# Side-chain swaps in a nanobody against a carboxymuconolactone decarboxylase-like protein

The target is a carboxymuconolactone decarboxylase-like domain-containing protein from unclassified Candidatus Rokubacteria.

Target sequence: MTYGPVEGLVLRYAEQLTTRAAVDDALHAELGRHLSDREIVELAATIATANFTNRINGALAIEPER

Starting nanobody, numbered sequentially along the chain: EVKLVESGGGLVQPGGSLRLSCAASGSISGYLFIGWYRQTPGKQRDLVADIIAFIITKYGDSVKGRFTISRDNTKNTVYLQMNSLKPEDTAVYYCYGIDYDLRDYWGQGTQVTVSS

All structures and outcomes described here are computed predictions rather than measurements.

## Trial 1: D101N

The swap D101N, in the binder's CDR3, leaves the design about level by the score with its parent, the starting nanobody. Aspartate and asparagine both form a hydrogen bond to target N54, which suggests that this contact does not need a negative charge. The parent is retained.

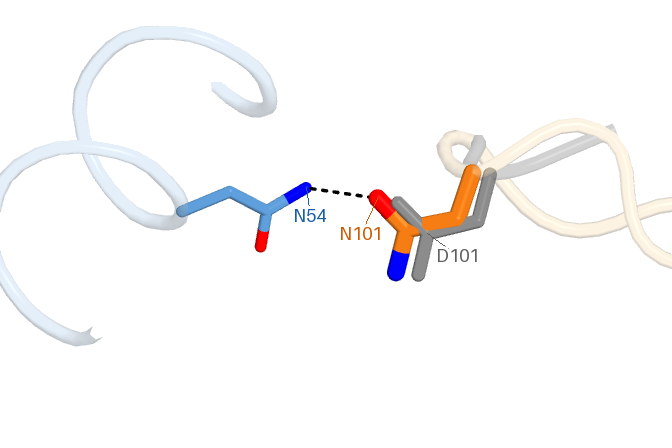
D101N beside target N54, with the old side chain in gray, the new one in orange and the target in blue. Only one of the repeated predictions is pictured each time, with dashes for its possible hydrogen bonds; only those that persist from model to model count as bonds in the text.

## Trial 2: L32H and L102I

Combining L32H in CDR1 with L102I in CDR3 gives a design that is inferior by the score. In the parent, L32 rests against target V10 and A14, and L102 against E15 on the same helix. The variant cannot be placed reliably on the target. A polar histidine may suit the nonpolar patch poorly, but the isoleucine could also be responsible. Neither swap is kept.

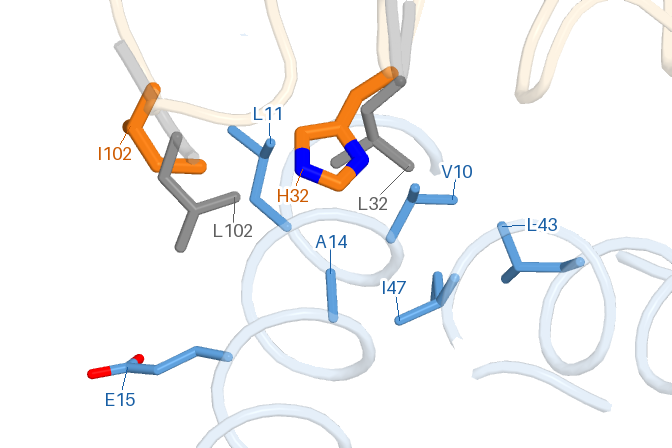
L32H and L102I with target V10, L11, A14, E15, L43 and I47.

## Trial 3: D99T

By the score, D99T in CDR3 makes little difference. Binder D99 only grazes target R66, and threonine finds no lasting partner. The nearby hydrogen bond from binder D101 to target N54 also disappears, so neither contact seems to contribute much. The parent stays.

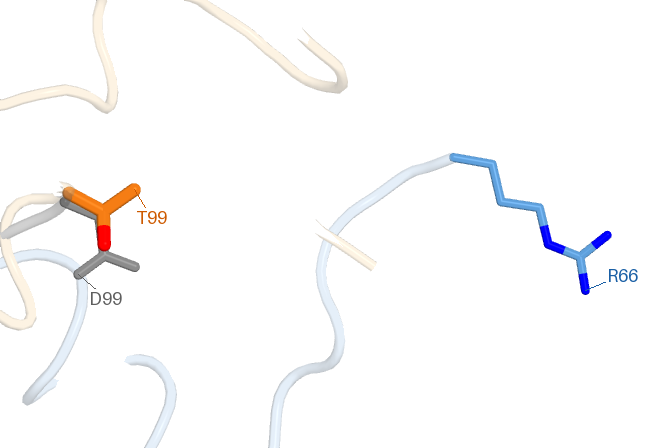
D99T with target R66.

## Trial 4: I52T and Y100R

With I52T in CDR2 and Y100R in CDR3, the design is far inferior by the score and is set aside. The parent's I52 lies against target E7 and V10, while its Y100 covers target T46, I47 and A50. No dependable arrangement is predicted for the variant. Both swaps bring more polar groups to largely nonpolar contacts, a plausible cost that cannot be divided between them.

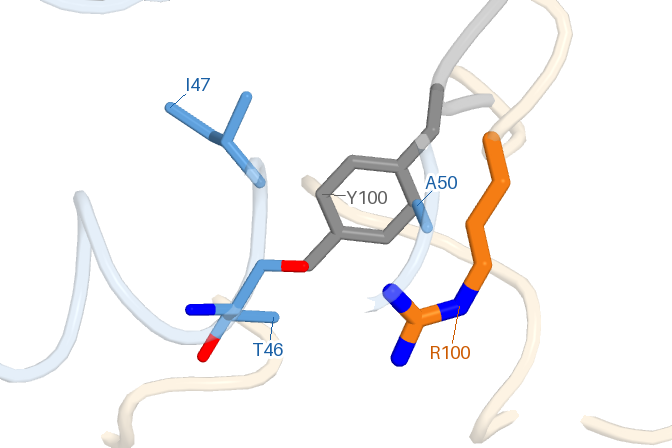
Y100R with target T46, I47 and A50, the variant overlaid on the parent's pose.

## Trial 5: F33Y and D101W

F33Y in CDR1, paired with D101W in CDR3, proves inferior by the score. Binder F33 sits among target Y3, E7 and L11, and binder D101 bonds to target N54. Tyrosine adds a hydroxyl at the first site and tryptophan a bulky ring at the second. Either might be hard to accommodate, but the modelled complex is too uncertain to show which. Both are dropped.

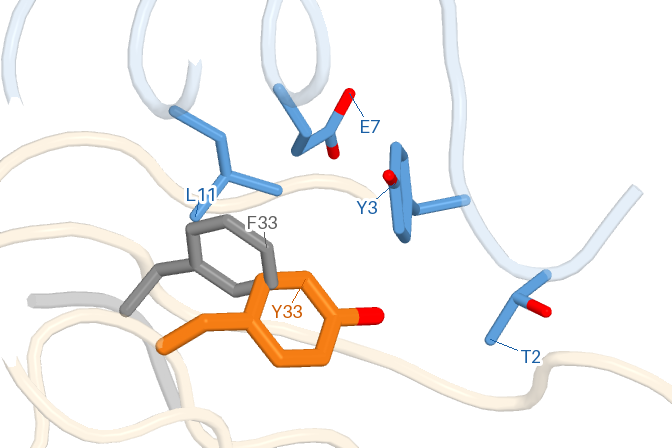
F33Y among target T2, Y3, E7 and L11.

## Trial 6: Y96W and Y100R

The CDR3 swaps Y96W and Y100R are together inferior by the score, so the parent stands. Its Y96 touches target M1 and Y3 and hydrogen-bonds to the latter. Tryptophan lacks the tyrosine hydroxyl, while arginine again brings charge to the position facing target T46, I47 and A50. Either could be harmful, though the variant's own contacts cannot be assigned with confidence.

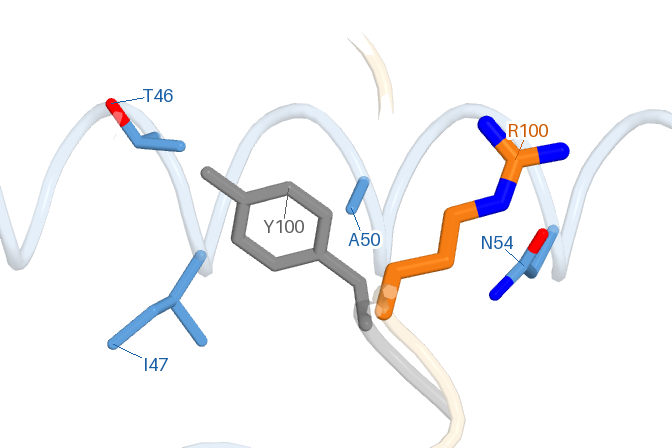
Y100R with target T46, I47, A50 and N54.

## Trial 7: Y100S

On its own, Y100S is inferior by the score and is not kept. The tyrosine ring spans target T46, I47 and A50, whereas serine makes only glancing contact with A50 and N54. This single swap suggests that binder position 100 needs enough nonpolar surface to cover that face of the helix.

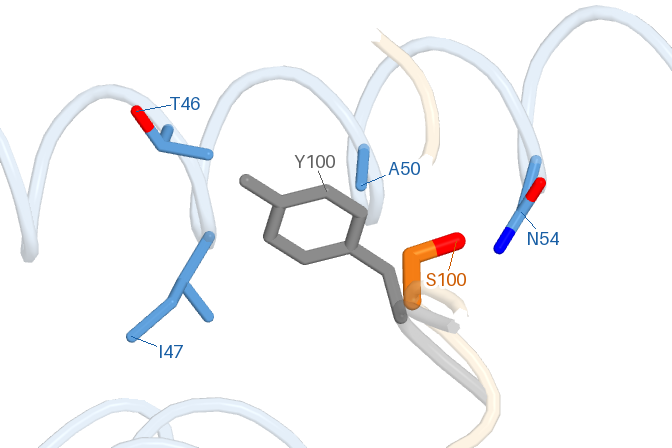
Y100S facing target T46, I47, A50 and N54.

## Trial 8: D50P and L102N

A design carrying D50P in CDR2 and L102N in CDR3 is far inferior by the score. Binder D50 lies against the similarly charged target E7, so removing its charge might seem helpful. Proline, however, can disrupt a beta strand, and asparagine gives up the leucine surface that meets target E15. With no trustworthy model of the complex, both explanations remain conjecture. The parent is unchanged.

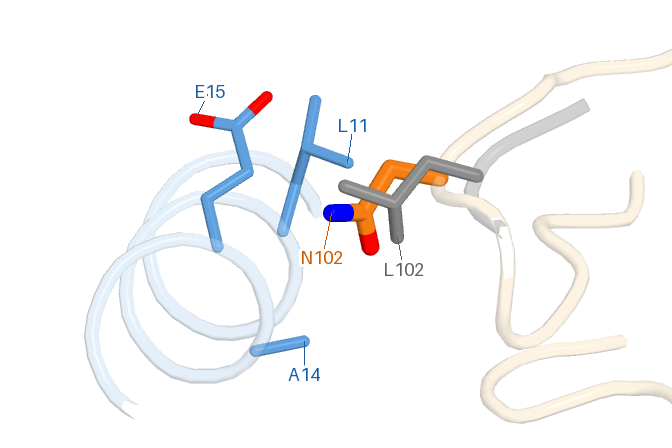
L102N near target L11, A14 and E15.

## Trial 9: Y100E and L102V

Y100E with L102V comes out inferior by the score, and both are discarded. Glutamate replaces the ring lying over target T46, I47 and A50 with a charged group, and valine shortens the side chain that reaches target E15. The variant's placement is uncertain, but the result is consistent with a need for nonpolar coverage at binder position 100.

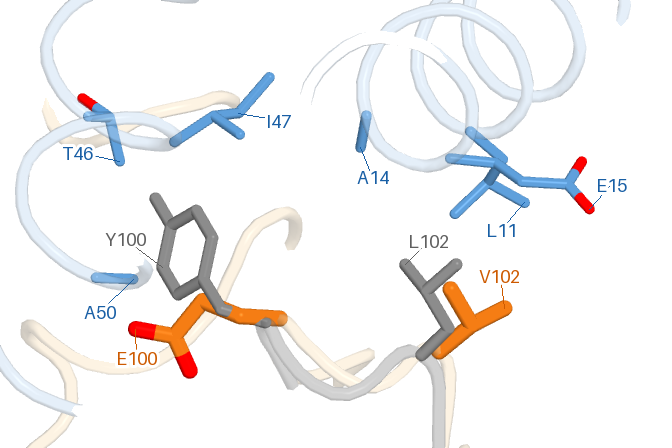
Y100E and L102V with target L11, A14, E15, T46, I47 and A50.

## Trial 10: F33G

The single swap F33G is far inferior by the score. It removes the whole side chain that meets target Y3, E7 and L11, and the prediction no longer settles on a clear binding arrangement. Lost packing is a likely cause, perhaps compounded by the flexibility glycine gives the backbone. The parent is kept.

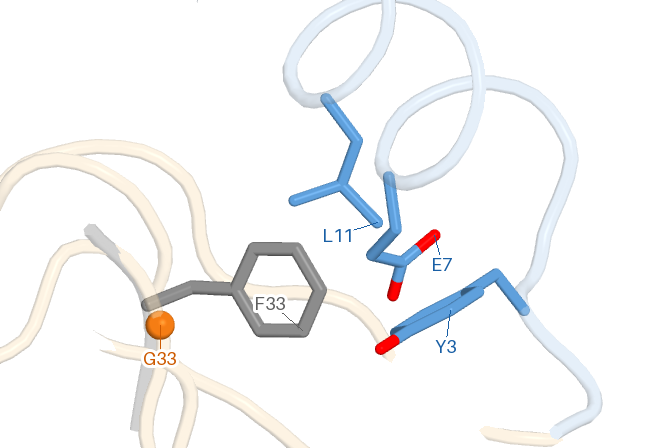
F33G with target Y3, E7 and L11.

## Trial 11: I55S and Y100F

Together, I55S in CDR2 and Y100F in CDR3 are superior by the score, and this design becomes the parent. Where isoleucine simply leaned on target E42, S55 forms hydrogen bonds to it through both side chain and backbone. Neighbouring binder F54 gains packing and a backbone hydrogen bond with E42, and binder L32 now reaches target L11.

F100 retains the contacts with target T46, I47 and A50, so the tyrosine hydroxyl appears dispensable. Giving the glutamate a polar partner is an attractive explanation for the gain, although the trial isolates neither swap.

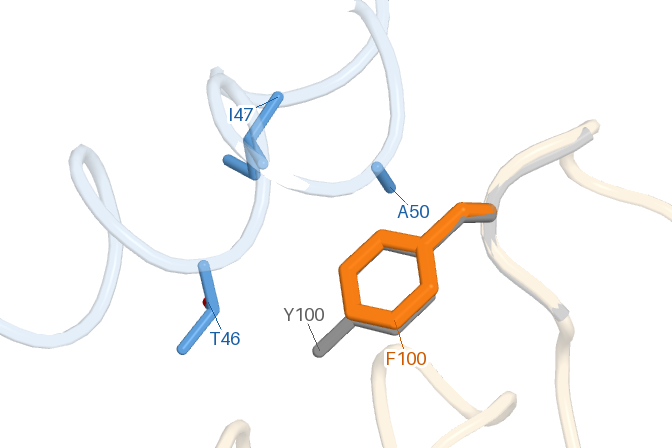
Y100F against target T46, I47 and A50.

## Trial 12: L32F and L102Y

Adding L32F and L102Y produces a near tie with the new parent by the score. Binder F32 keeps target V10, A14 and I47 and exchanges L11 for L43, while binder Y102 shifts from target E15 to L11 and A14.

Elsewhere, binder Y37 gains a hydrogen bond to the backbone of target G4, but binder F33 loses target Y3 and binder F54 loses target E42. The larger rings seem to redistribute contacts without net benefit, and they are not carried forward.

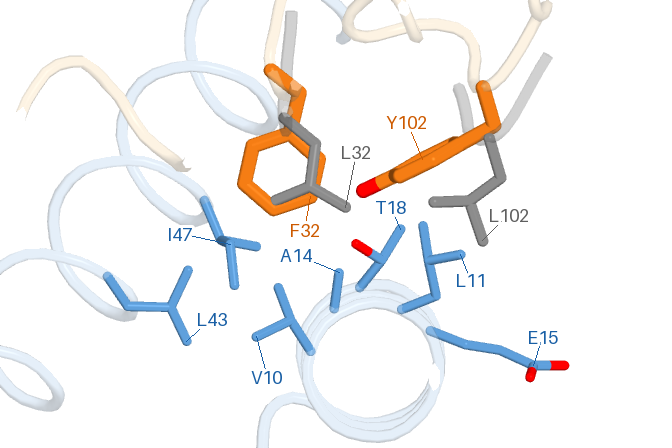
L32F and L102Y with target V10, L11, A14, E15, T18, L43 and I47.

## Trial 13: F33I

F33I yields a design superior by the score, which takes over as parent. Isoleucine keeps the contact with target E7 and trades Y3 and L11 for V10. Near the target's N-terminus, binder Y37 gains a hydrogen bond to the G4 backbone, binder D104 gains one to Y3, and binder R45 meets M1. Meanwhile, binder L32 loses target L11, A14 and I47.

Taken with the glycine result, this suggests that position 33 needs a hydrophobic side chain but no ring. A more compact one may let the N-terminal loop settle better against the binder.

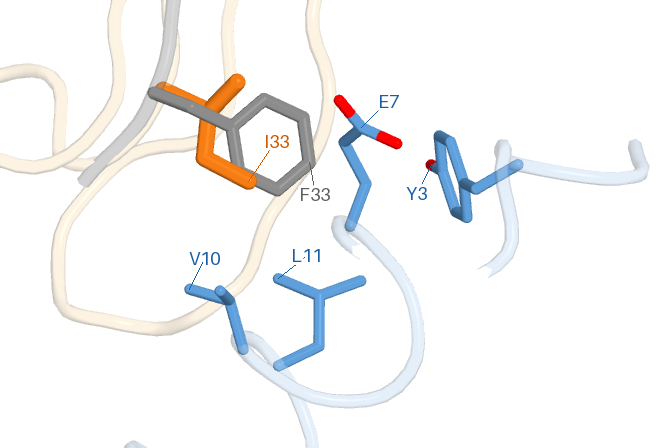
F33I among target Y3, E7, V10 and L11.

## Trial 14: I52V and F100L

By the score, the pair I52V and F100L is inferior, and the parent remains. Binder V52 still touches target V10 and adds E7, while L100 meets target T46 and A50 just as the parent's F100 does. Among other shifts, binder Y37 and R45 lose their contacts with target G4 and M1, respectively. The smaller side chains may fill their sites less fully, but the local contacts do not explain the decline.

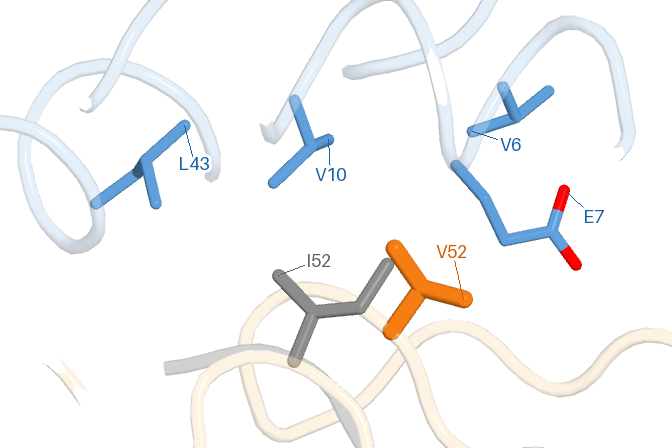
I52V with target V6, E7, V10 and L43.

## Trial 15: D104W

The CDR3 swap D104W is inferior by the score and is dropped. A hydrogen bond to target Y3 gives way to ring contacts with M1 and Y3. Binder I98 loses its own contact with Y3, and the hydrogen bond from binder Y37 moves from the backbone of target G4 to that of T2. The bulky indole probably disturbs the seating of the target's N-terminal loop.

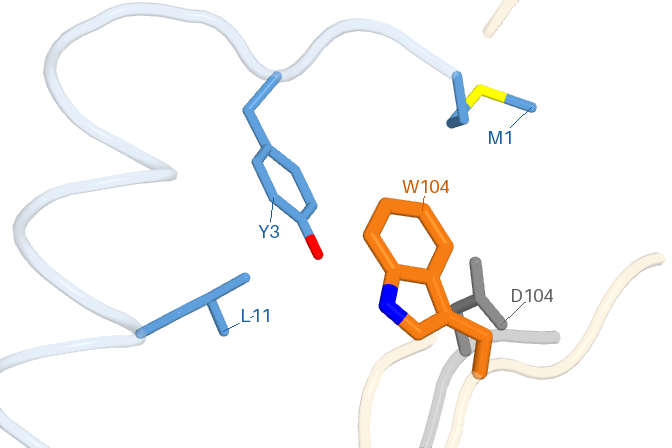
D104W beside target M1, Y3 and L11.

## Trial 16: A53L

A53L, in CDR2, makes the design far inferior by the score. Alanine fits against target L43 and T46; leucine touches both and also reaches E42, but binder S55 loses its hydrogen bond to that glutamate. Gains elsewhere, including binder L102 against target A14, do not compensate. The likely reading is that position 53 lies too close to the helix for a large side chain. Alanine stays.

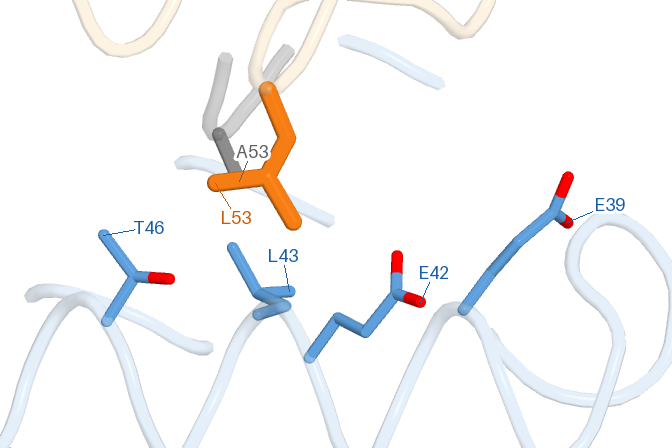
A53L against target E39, E42, L43 and T46.

## Trial 17: I28L and K58R

The variant with I28L in CDR1 and K58R in CDR2 is inferior by the score and is not adopted. Neither side chain at binder position 28 contacts the target consistently. Binder K58 hydrogen-bonds to the backbone of target H34, whereas arginine lies against target V6 and forms a salt bridge with E7. That exchange may be unfavorable, or I28L may act indirectly on the shape of CDR1.

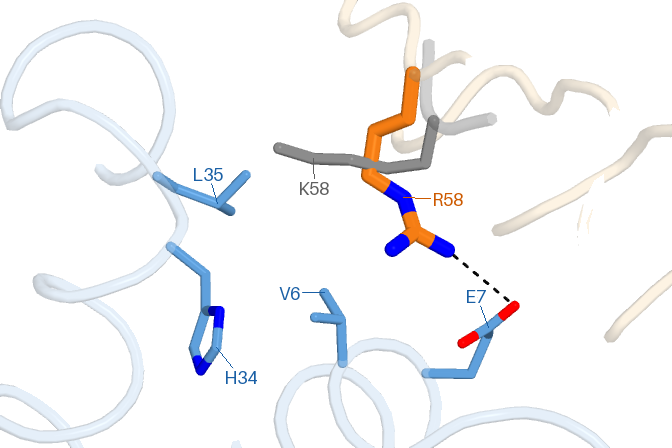
K58R with target V6, E7, H34 and L35.

## Trial 18: S55T and D104G

S55T combined with D104G is roughly equal to the parent by the score. Threonine preserves a hydroxyl and the hydrogen bond to target E42. Glycine loses the bond to target Y3 and scarcely reaches it, while binder Y96 gains contact with that residue. The D104 bond thus appears replaceable in this setting. The parent is retained.

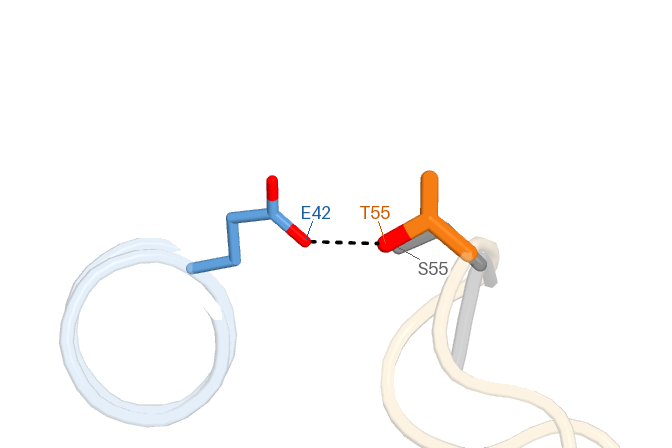
S55T beside target E42.

## Trial 19: F54I and K58R

The CDR2 pair F54I and K58R brings no clear change by the score, and neither is kept. Binder position 54 moves from target T46 to E42, adding a backbone hydrogen bond, and binder S55 and I56 also gain contacts with E42. R58 again leaves target H34 for V6, this time without the salt bridge. Gains around E42 may offset a cost from arginine, or both swaps may be nearly neutral.

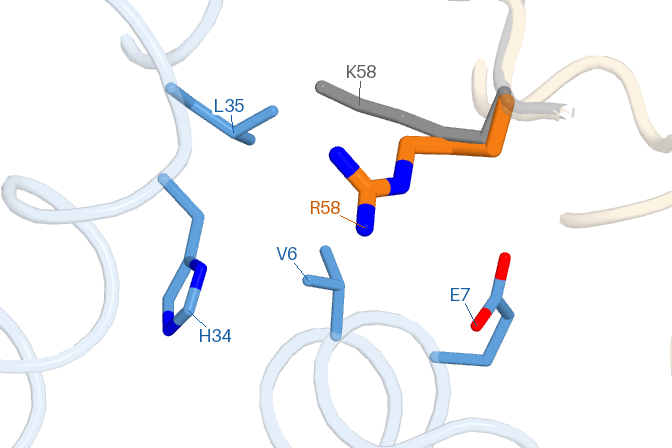
K58R near target V6, E7, H34 and L35.

## The resulting design: F33I, I55S and Y100F

The best design is the parent established in trial 13, carrying F33I, I55S and Y100F. It is far superior to the starting nanobody by the score, and its interface is predicted with confidence.

Final sequence: EVKLVESGGGLVQPGGSLRLSCAASGSISGYLIIGWYRQTPGKQRDLVADIIAFSITKYGDSVKGRFTISRDNTKNTVYLQMNSLKPEDTAVYYCYGIDFDLRDYWGQGTQVTVSS

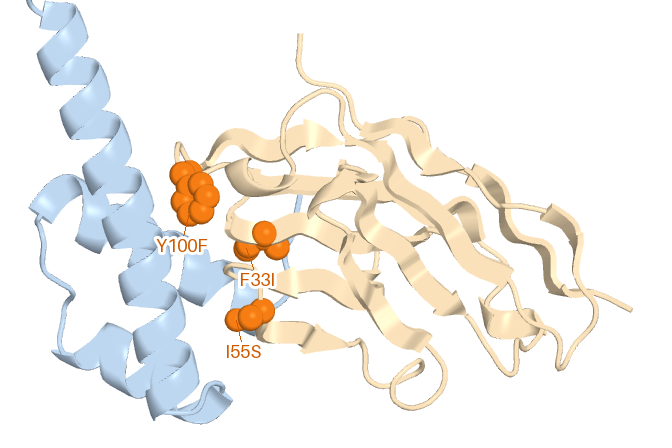
The whole final complex, with the target in pale blue, the binder in pale orange and the side chains changed from the start as orange spheres.

## What this target wants from a binder

The predictions favor hydrophobic side chains of suitable size against the target's helices. At binder position 33, facing target E7 and V10, isoleucine is preferred to phenylalanine, and glycine is strongly disfavored. At position 100, over target T46 and A50, the favored designs have an aromatic ring. Serine there is inferior, as are the paired swaps containing arginine, glutamate or leucine. Position 53 is best left small, and isoleucine remains the supported choice at 52, although its alternatives appear only in pairs.

Around this core, the models favor a small hydroxyl side chain, serine or threonine, at position 55 to bond with target E42. Binder L32, I56 and L102 supply further packing, and K58 bonds to the backbone of target H34. Framework residues Y37, R45 and W106 join I98 and D104 in holding the target's N-terminal loop.

For predicted binding, the changes to avoid are added bulk at 53 or 104, an emptied position 33, and small polar or charged residues at 100. New contacts, even a salt bridge, need to be weighed against the ones they displace.